Designing a small helical binder for dihydrofolate reductase

How does a protein grip a surface made mostly of small or greasy side chains, with few charges to pair up? That is the problem at this site on dihydrofolate reductase from Pseudomonadota, where a helix lies beside a short strand and its neighboring loops. All structures and binding outcomes here come from computation, and none from experiment.

The target sequence: MTRRLSLLAAMASNRVIGRNNALPWRLPADLKRFKALTMGQIIVMGRKTYESIGRPLPGRINIIVTRQPDLSVAGVTVTRSVEEALTACLIYPDKEIFIIGGAELYQQTLKHCQRLYLTEVQKAFEGDAFFPEFDRSDWHEIVREKHVQEEGEKLEYHFVVLERKLVA

The starting minibinder, 83 residues long: SKILKLIIKLIKIIIKFNKVTNPEDANKIFKILVKQFDKSISEYTEAIDKGDEKKAKEYEEMIKLYEEVKLLLAKEYAKKKKQ

The binder meets the target with its second and third helices. Every edit is to the binder, and each variant is compared with its parent, the best design so far. Both chains have an Ala74, so I always mark the target's residues as such.

The first variant combines Ile63Met and Ala74Val. Ile63 rests on target Ala74, while the binder's Ala74 nestles against target Thr87, Ala88 and Ile91. Introducing the pair sharply lowers predicted affinity, and no reliable pose emerges. Valine's branch may crowd the target helix, though the methionine could also be responsible.

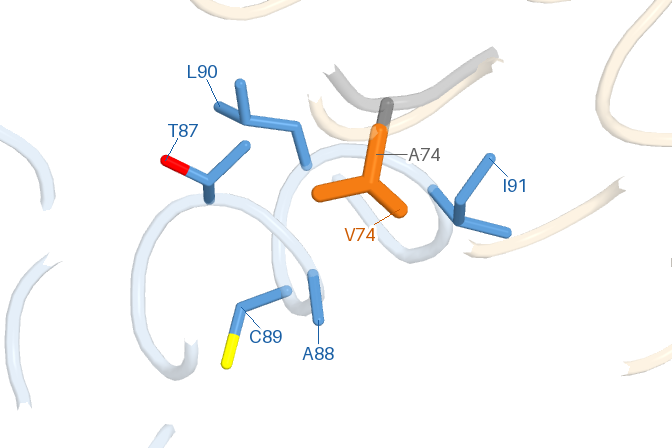
Ala74Val overlaid on the parent's pose near target Thr87, Ala88 and Ile91, with the old side chain gray, the new one orange and target residues blue. In every panel, a dashed line is a polar contact in that particular model; some don't hold up in repeat predictions, and the text doesn't count them.

Ala78Val changes a third-helix residue that only grazes target Thr87 and Leu90. If tested, it should come out behind the parent. Valine makes the same faint contacts, so its poorer fit to a helical backbone may be a cost with no return.

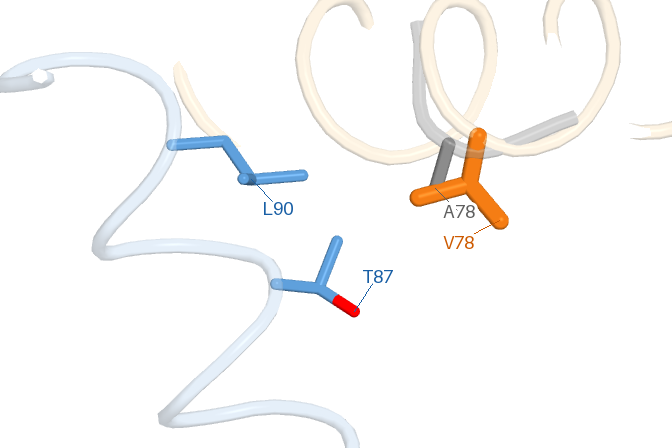
Ala78Val beside target Thr87 and Leu90.

Next come Val34Phe, Ile63Leu, Glu67Val and Ala78Gly. Val34 leans on target Tyr92, Ile63 meets target Ala74, Glu67 hydrogen-bonds to target Thr77, and Ala78 skims the target helix. These changes greatly decrease computed affinity, leaving the binder's position uncertain. The large ring, lost hydrogen bond and flexible glycine are all suspects.

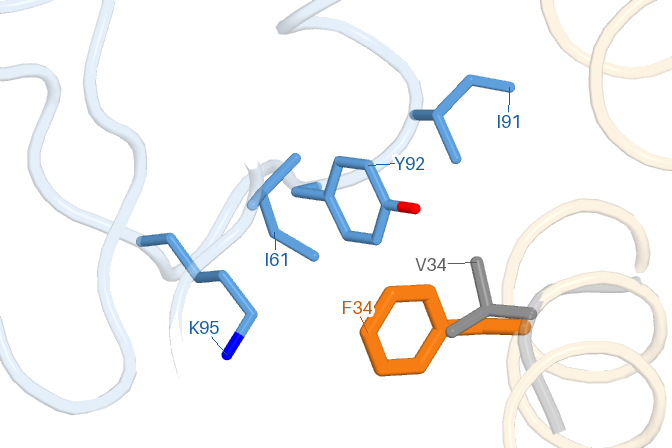
Val34Phe overlaid on the parent's pose near target Ile91 and Tyr92.

Val34Ile, Phe37Met, Lys64Arg and Tyr77Pro arrive together. Val34 and Tyr77 lie against target Tyr92 and Leu90, while Phe37 and Lys64 brush target Gly75 and Ser72. This variant is predicted to bind far less strongly than the parent, with no dependable pose. Proline, which lacks the backbone hydrogen a helix needs, is a plausible cause.

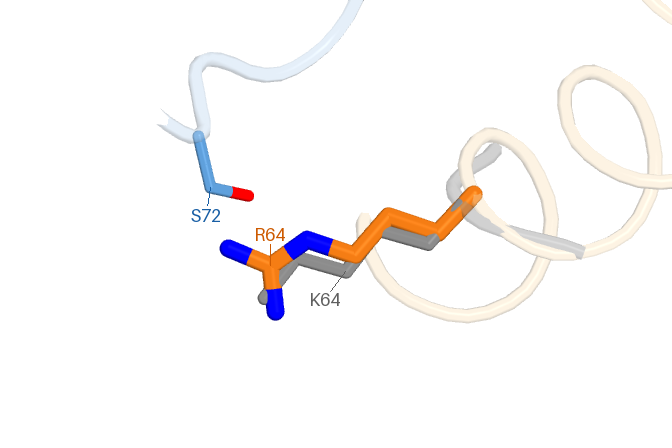
Lys64Arg overlaid on the parent's pose near target Ser72.

Phe30Met and Leu73Glu alter two neighbors of target Ile91, the first in close contact and the second marginal. Modelled binding suffers badly, and no convincing complex forms. Glutamate may be unwelcome beside that hydrocarbon side chain, but its effect cannot be separated from methionine's.

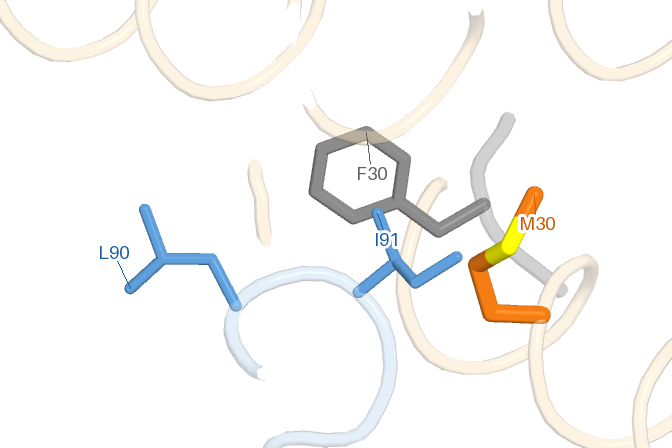
Phe30Met near target Leu90 and Ile91.

Another variant carries Phe37Arg, Ile63Leu, Leu73Gln and Ala74Ile. Phe37 and Ile63 face the target's Ala74–Gly75 loop, and Leu73 and Ala74 face its helix. Predicted binding is much weaker than the parent's, without a trustworthy pose. Two hydrophobic residues turn polar and a close-fitting alanine grows, any of which could disturb the fit.

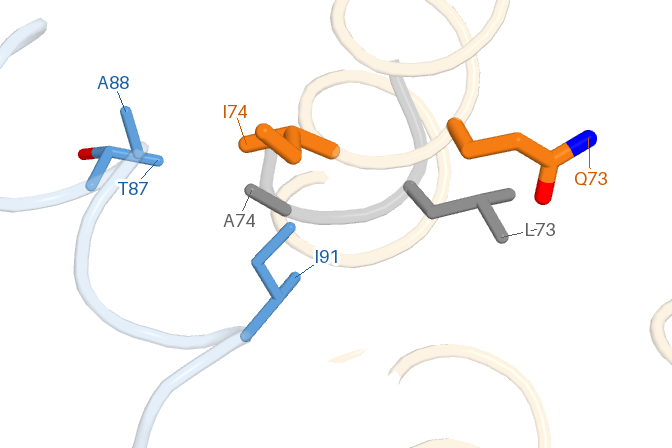
Ala74Ile and Leu73Gln near target Thr87, Ala88 and Ile91.

Glu60Ser shortens a third-helix residue that just reaches target Ala74. Introducing it lowers predicted affinity steeply, and the binder loses its defined position. So light a contact does not explain this, though glutamate may help stabilize the binder's helix.

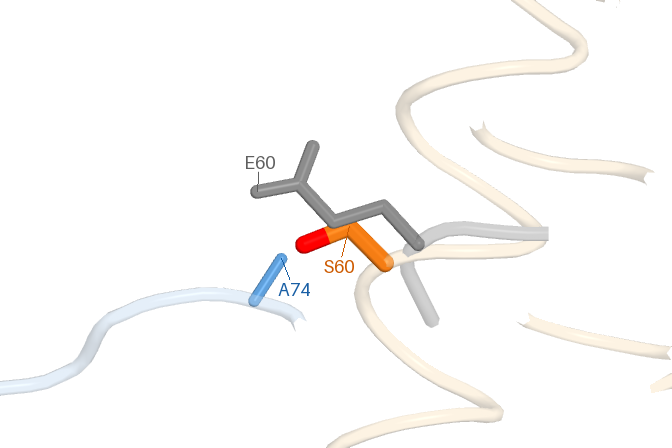
Glu60Ser beside target Ala74.

Phe37Leu, Ile63Ala, Leu71Ala and Ala74Thr follow. The first two positions face the target loop, Leu71 covers target Glu84 and Ala88, and Ala74 sits against the same helix. This set is expected to finish far behind the parent and yields no credible pose. Trimming two side chains to alanine probably leaves gaps, while threonine adds bulk in a close contact.

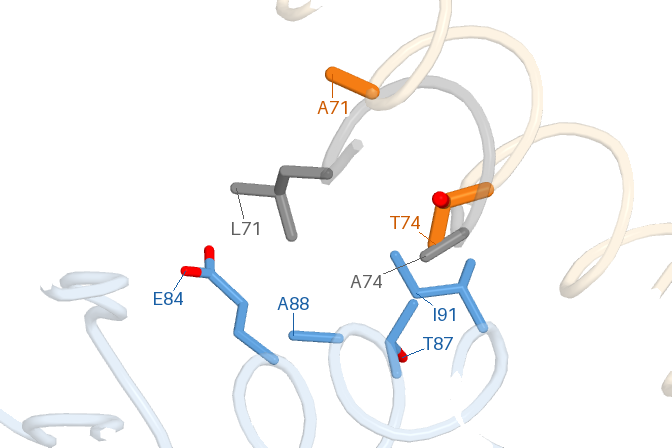
Ala74Thr and Leu71Ala near target Glu84, Thr87, Ala88 and Ile91.

Phe37Gln and Lys64Asp replace light contacts with target Gly75 and Ser72. Together they decrease computed affinity. The binder docks differently, with Asp64 against target Pro58 and Gln37 grazing target Gly59. Losing a ring and reversing a charge may make the original placement less attractive.

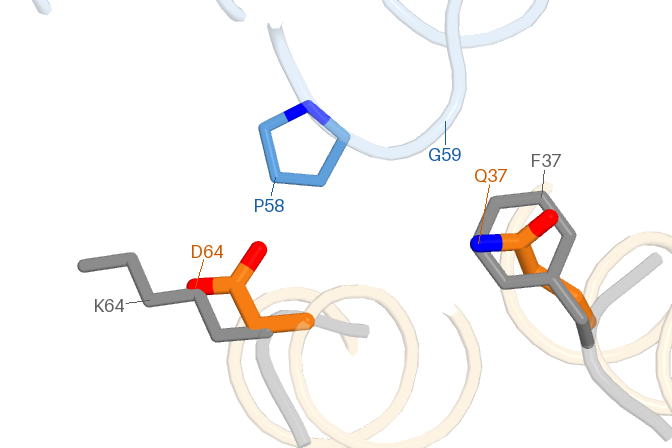
Lys64Asp and Phe37Gln near target Pro58 and Gly59, with the parent overlaid on the variant's pose.

Phe30Tyr, Ile63Leu, Ala74Gly and Lys75Arg look conservative on paper. Phe30 contacts target Ile91, Ile63 the loop and Ala74 the helix, while Lys75 forms a salt bridge with target Glu84. The variant is predicted to bind far more weakly, with no settled pose. Arginine keeps the charge, but glycine removes a contacting methyl group and may loosen the binder's helix.

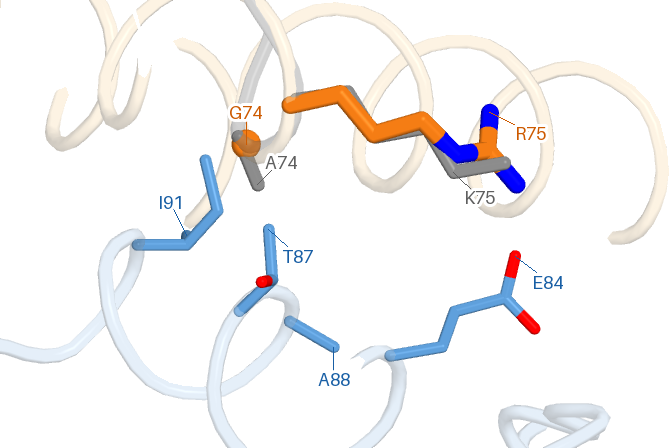
Lys75Arg and Ala74Gly overlaid on the parent's pose near target Glu84, Thr87, Ala88 and Ile91.

Ile41Leu reshapes a second-helix residue that lies just within reach of target Gly75. Modelled binding improves, and this variant becomes the parent. Leu41 now rests firmly against that glycine. Leucine branches farther from the backbone than isoleucine, which probably helps it reach a residue with no side chain to offer.

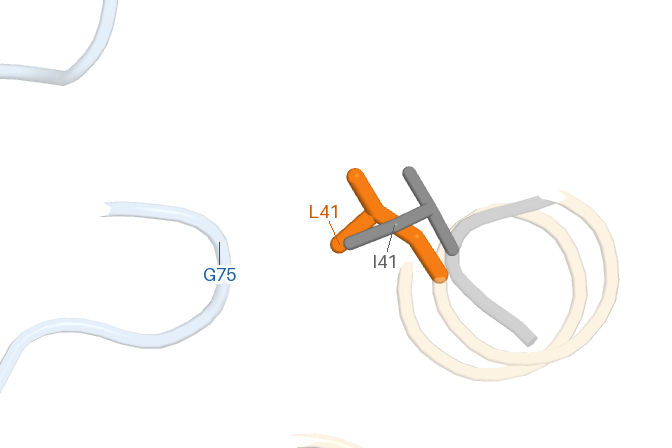
Ile41Leu beside target Gly75.

Asn27Glu and Lys70Tyr come next. Asn27 touches target Pro93, and Lys70 both lies along target Tyr92 and hydrogen-bonds to it. Predicted binding is far weaker than the new parent's, and the pose is unresolved. A rigid ring may be unable to copy lysine's double role, and proline offers glutamate no charge to pair with.

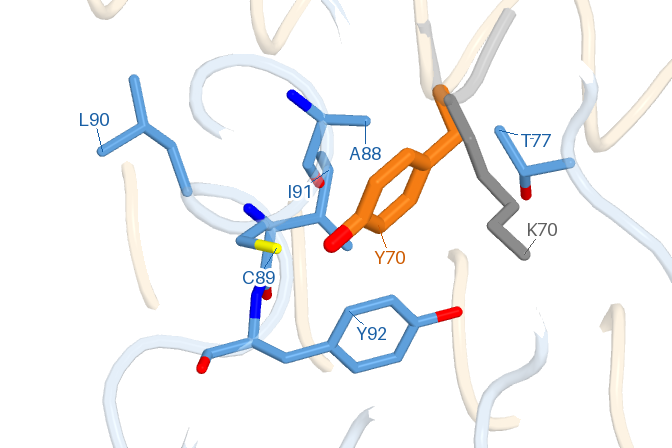
Lys70Tyr overlaid on the parent's pose near target Ile91 and Tyr92.

Tyr44Glu, Glu67Ala, Lys70Ile and Ala74Lys span the interface. The old residues contact, in order, target Ala74, Thr77, Tyr92, and Thr87 with Ala88. Introducing all four drastically lowers predicted affinity, leaving no reliable pose. Two hydrogen-bonding side chains disappear and charges replace two uncharged contacts, so several causes are possible.

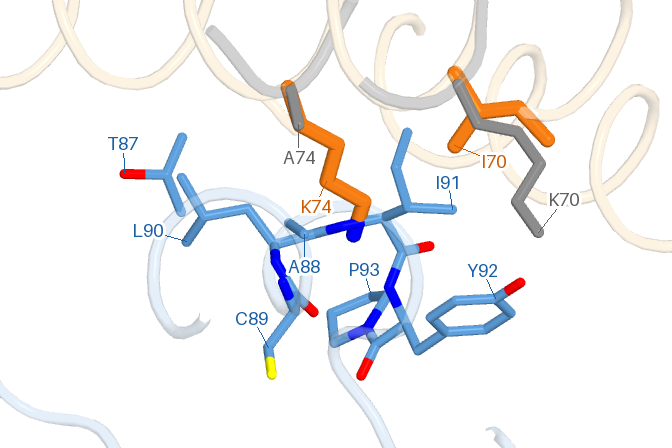
Ala74Lys and Lys70Ile overlaid on the parent's pose near target Thr87, Ala88, Ile91 and Tyr92.

Phe30Tyr and Ala74Gly return, now with Phe37Met and Leu71Met. Phe37 skims target Gly75, and the other three old residues press against the target helix. If tested, this variant should trail the parent by a wide margin, and its placement is uncertain. The repeated pair falls under suspicion, though neither edit is isolated.

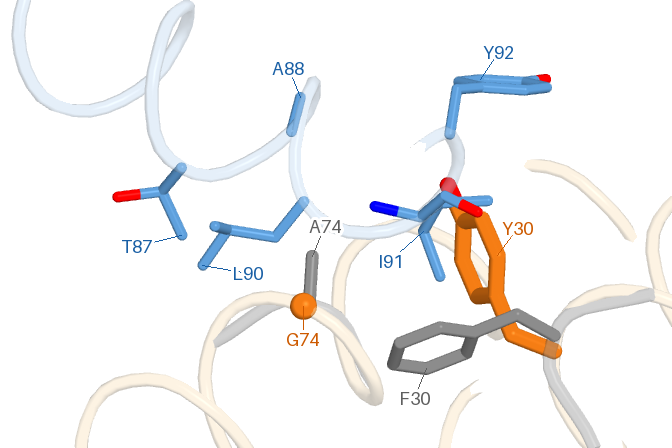
Phe30Tyr and Ala74Gly overlaid on the parent's pose near target Thr87, Ala88 and Ile91.

Leu6Val changes a first-helix residue with no lasting target contact, and Phe37Tyr adds a hydroxyl to the ring near target Gly75. The pair increases computed affinity, and both edits carry forward. Tyr37 brushes target Val76 as well as Gly75. A polar tip may suit this loop's edge, but the contacts explain little and Val6 could contribute indirectly.

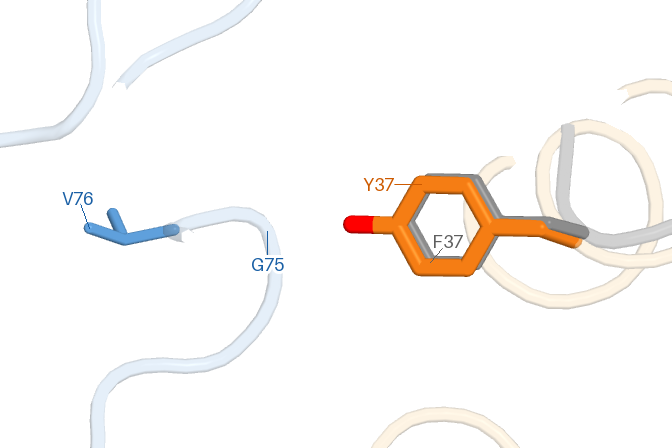
Phe37Tyr beside target Gly75 and Val76.

Asn27Met, Phe30Ile, Ile63Val and Glu67Thr are tried together. Asn27 and Phe30 meet target Pro93 and Ile91, Ile63 now only skims the loop, and Glu67 hydrogen-bonds to target Thr77. The variant is predicted to bind more strongly and becomes the parent.

Met27 and Ile30 keep their predecessors' partners, Val63 settles onto target Ala74, and Thr67 touches target Thr77 without the hydrogen bond. Lys64 gains target Val73 and Ala74, and Lys70 gains target Ile91, while Leu41 loses its hold on target Gly75 and the binder's Ala74 loses target Ile91. The shorter side chains may let the helices reseat, though no single edit can take the credit.

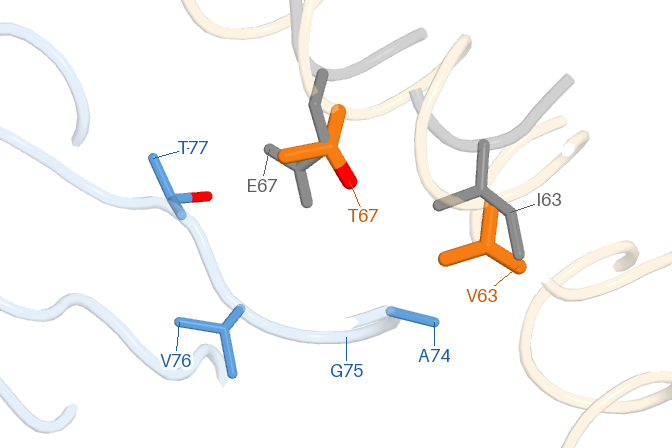
Glu67Thr and Ile63Val along target Ala74, Gly75, Val76 and Thr77.

Glu60Asn and Val63Phe change two residues that both now rest on target Ala74. Modelled binding suffers severely. Both keep that contact, and Asn60 even adds a hydrogen bond to its backbone. However, Lys64 loses target Val73 and Ala74, and the binder's Ala74 loses target Ala88. The ring may wedge the surfaces apart, or losing Glu60 may again be costly.

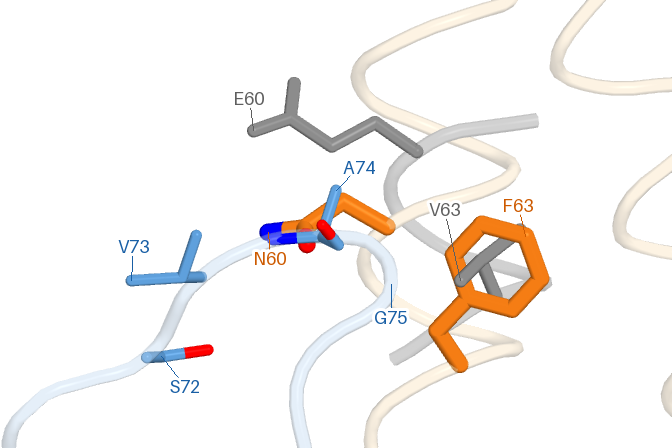
Val63Phe and Glu60Asn beside target Ser72, Val73, Ala74 and Gly75.

Ile30Leu and Ala74Tyr replace residues touching target Ile91 and target Thr87 and Ala88, respectively. Predicted binding is much weaker than the parent's, with no dependable pose. Tyrosine probably cannot fit where a methyl group sits, although leucine's effect is unknown.

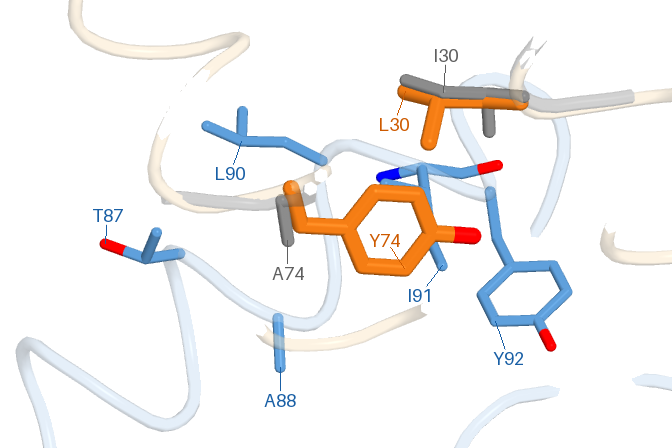
Ala74Tyr and Ile30Leu overlaid on the parent's pose near target Thr87, Ala88 and Ile91.

The best design overall carries Leu6Val, Asn27Met, Phe30Ile, Phe37Tyr, Ile41Leu, Ile63Val and Glu67Thr. It is predicted to bind far better than the start, with a well-defined interface.

Its sequence: SKILKVIIKLIKIIIKFNKVTNPEDAMKIIKILVKQYDKSLSEYTEAIDKGDEKKAKEYEEMVKLYTEVKLLLAKEYAKKKKQ

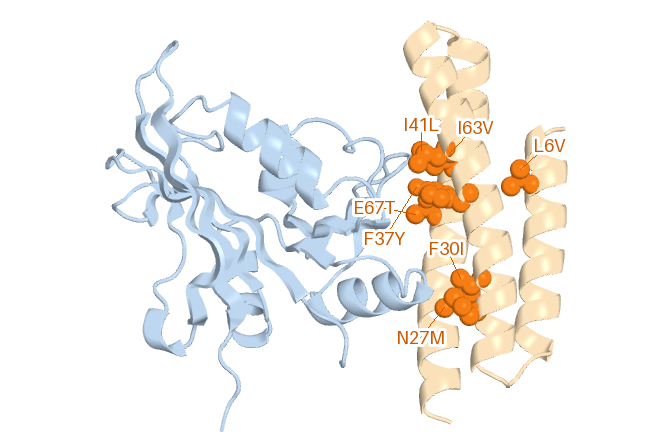
The final complex, with the target pale blue, the binder pale orange and side chains that differ from the start as orange spheres.

For this target, the predictions favor a close, largely hydrophobic fit. Binder Met27, Ile30, Val34 and Tyr77 cover target Pro93, Ile91, Tyr92 and Leu90, while Leu71 and Ala74 sit against the target helix. Two lysines add polar anchors, Lys70 hydrogen-bonding to target Tyr92 and Lys75 pairing with target Glu84. Around the target's Ala74 loop and adjoining strand, the favored set is compact Val63 and Thr67, flanked by Tyr44, Glu60 and Lys64. Leucine at binder position 41 is the only gain isolated to one edit.

The predictions argue for keeping alanine at binder position 74, since every variant with a larger or smaller residue there fares far worse, though always alongside other edits. They also disfavor replacing Glu60 or putting valine at 78 and, less certainly, a bulky ring at 63, proline within the helix, or new negative charges beside hydrophobic contacts. In these models, an extra hydrogen bond does not make up for a poorer fit across the interface.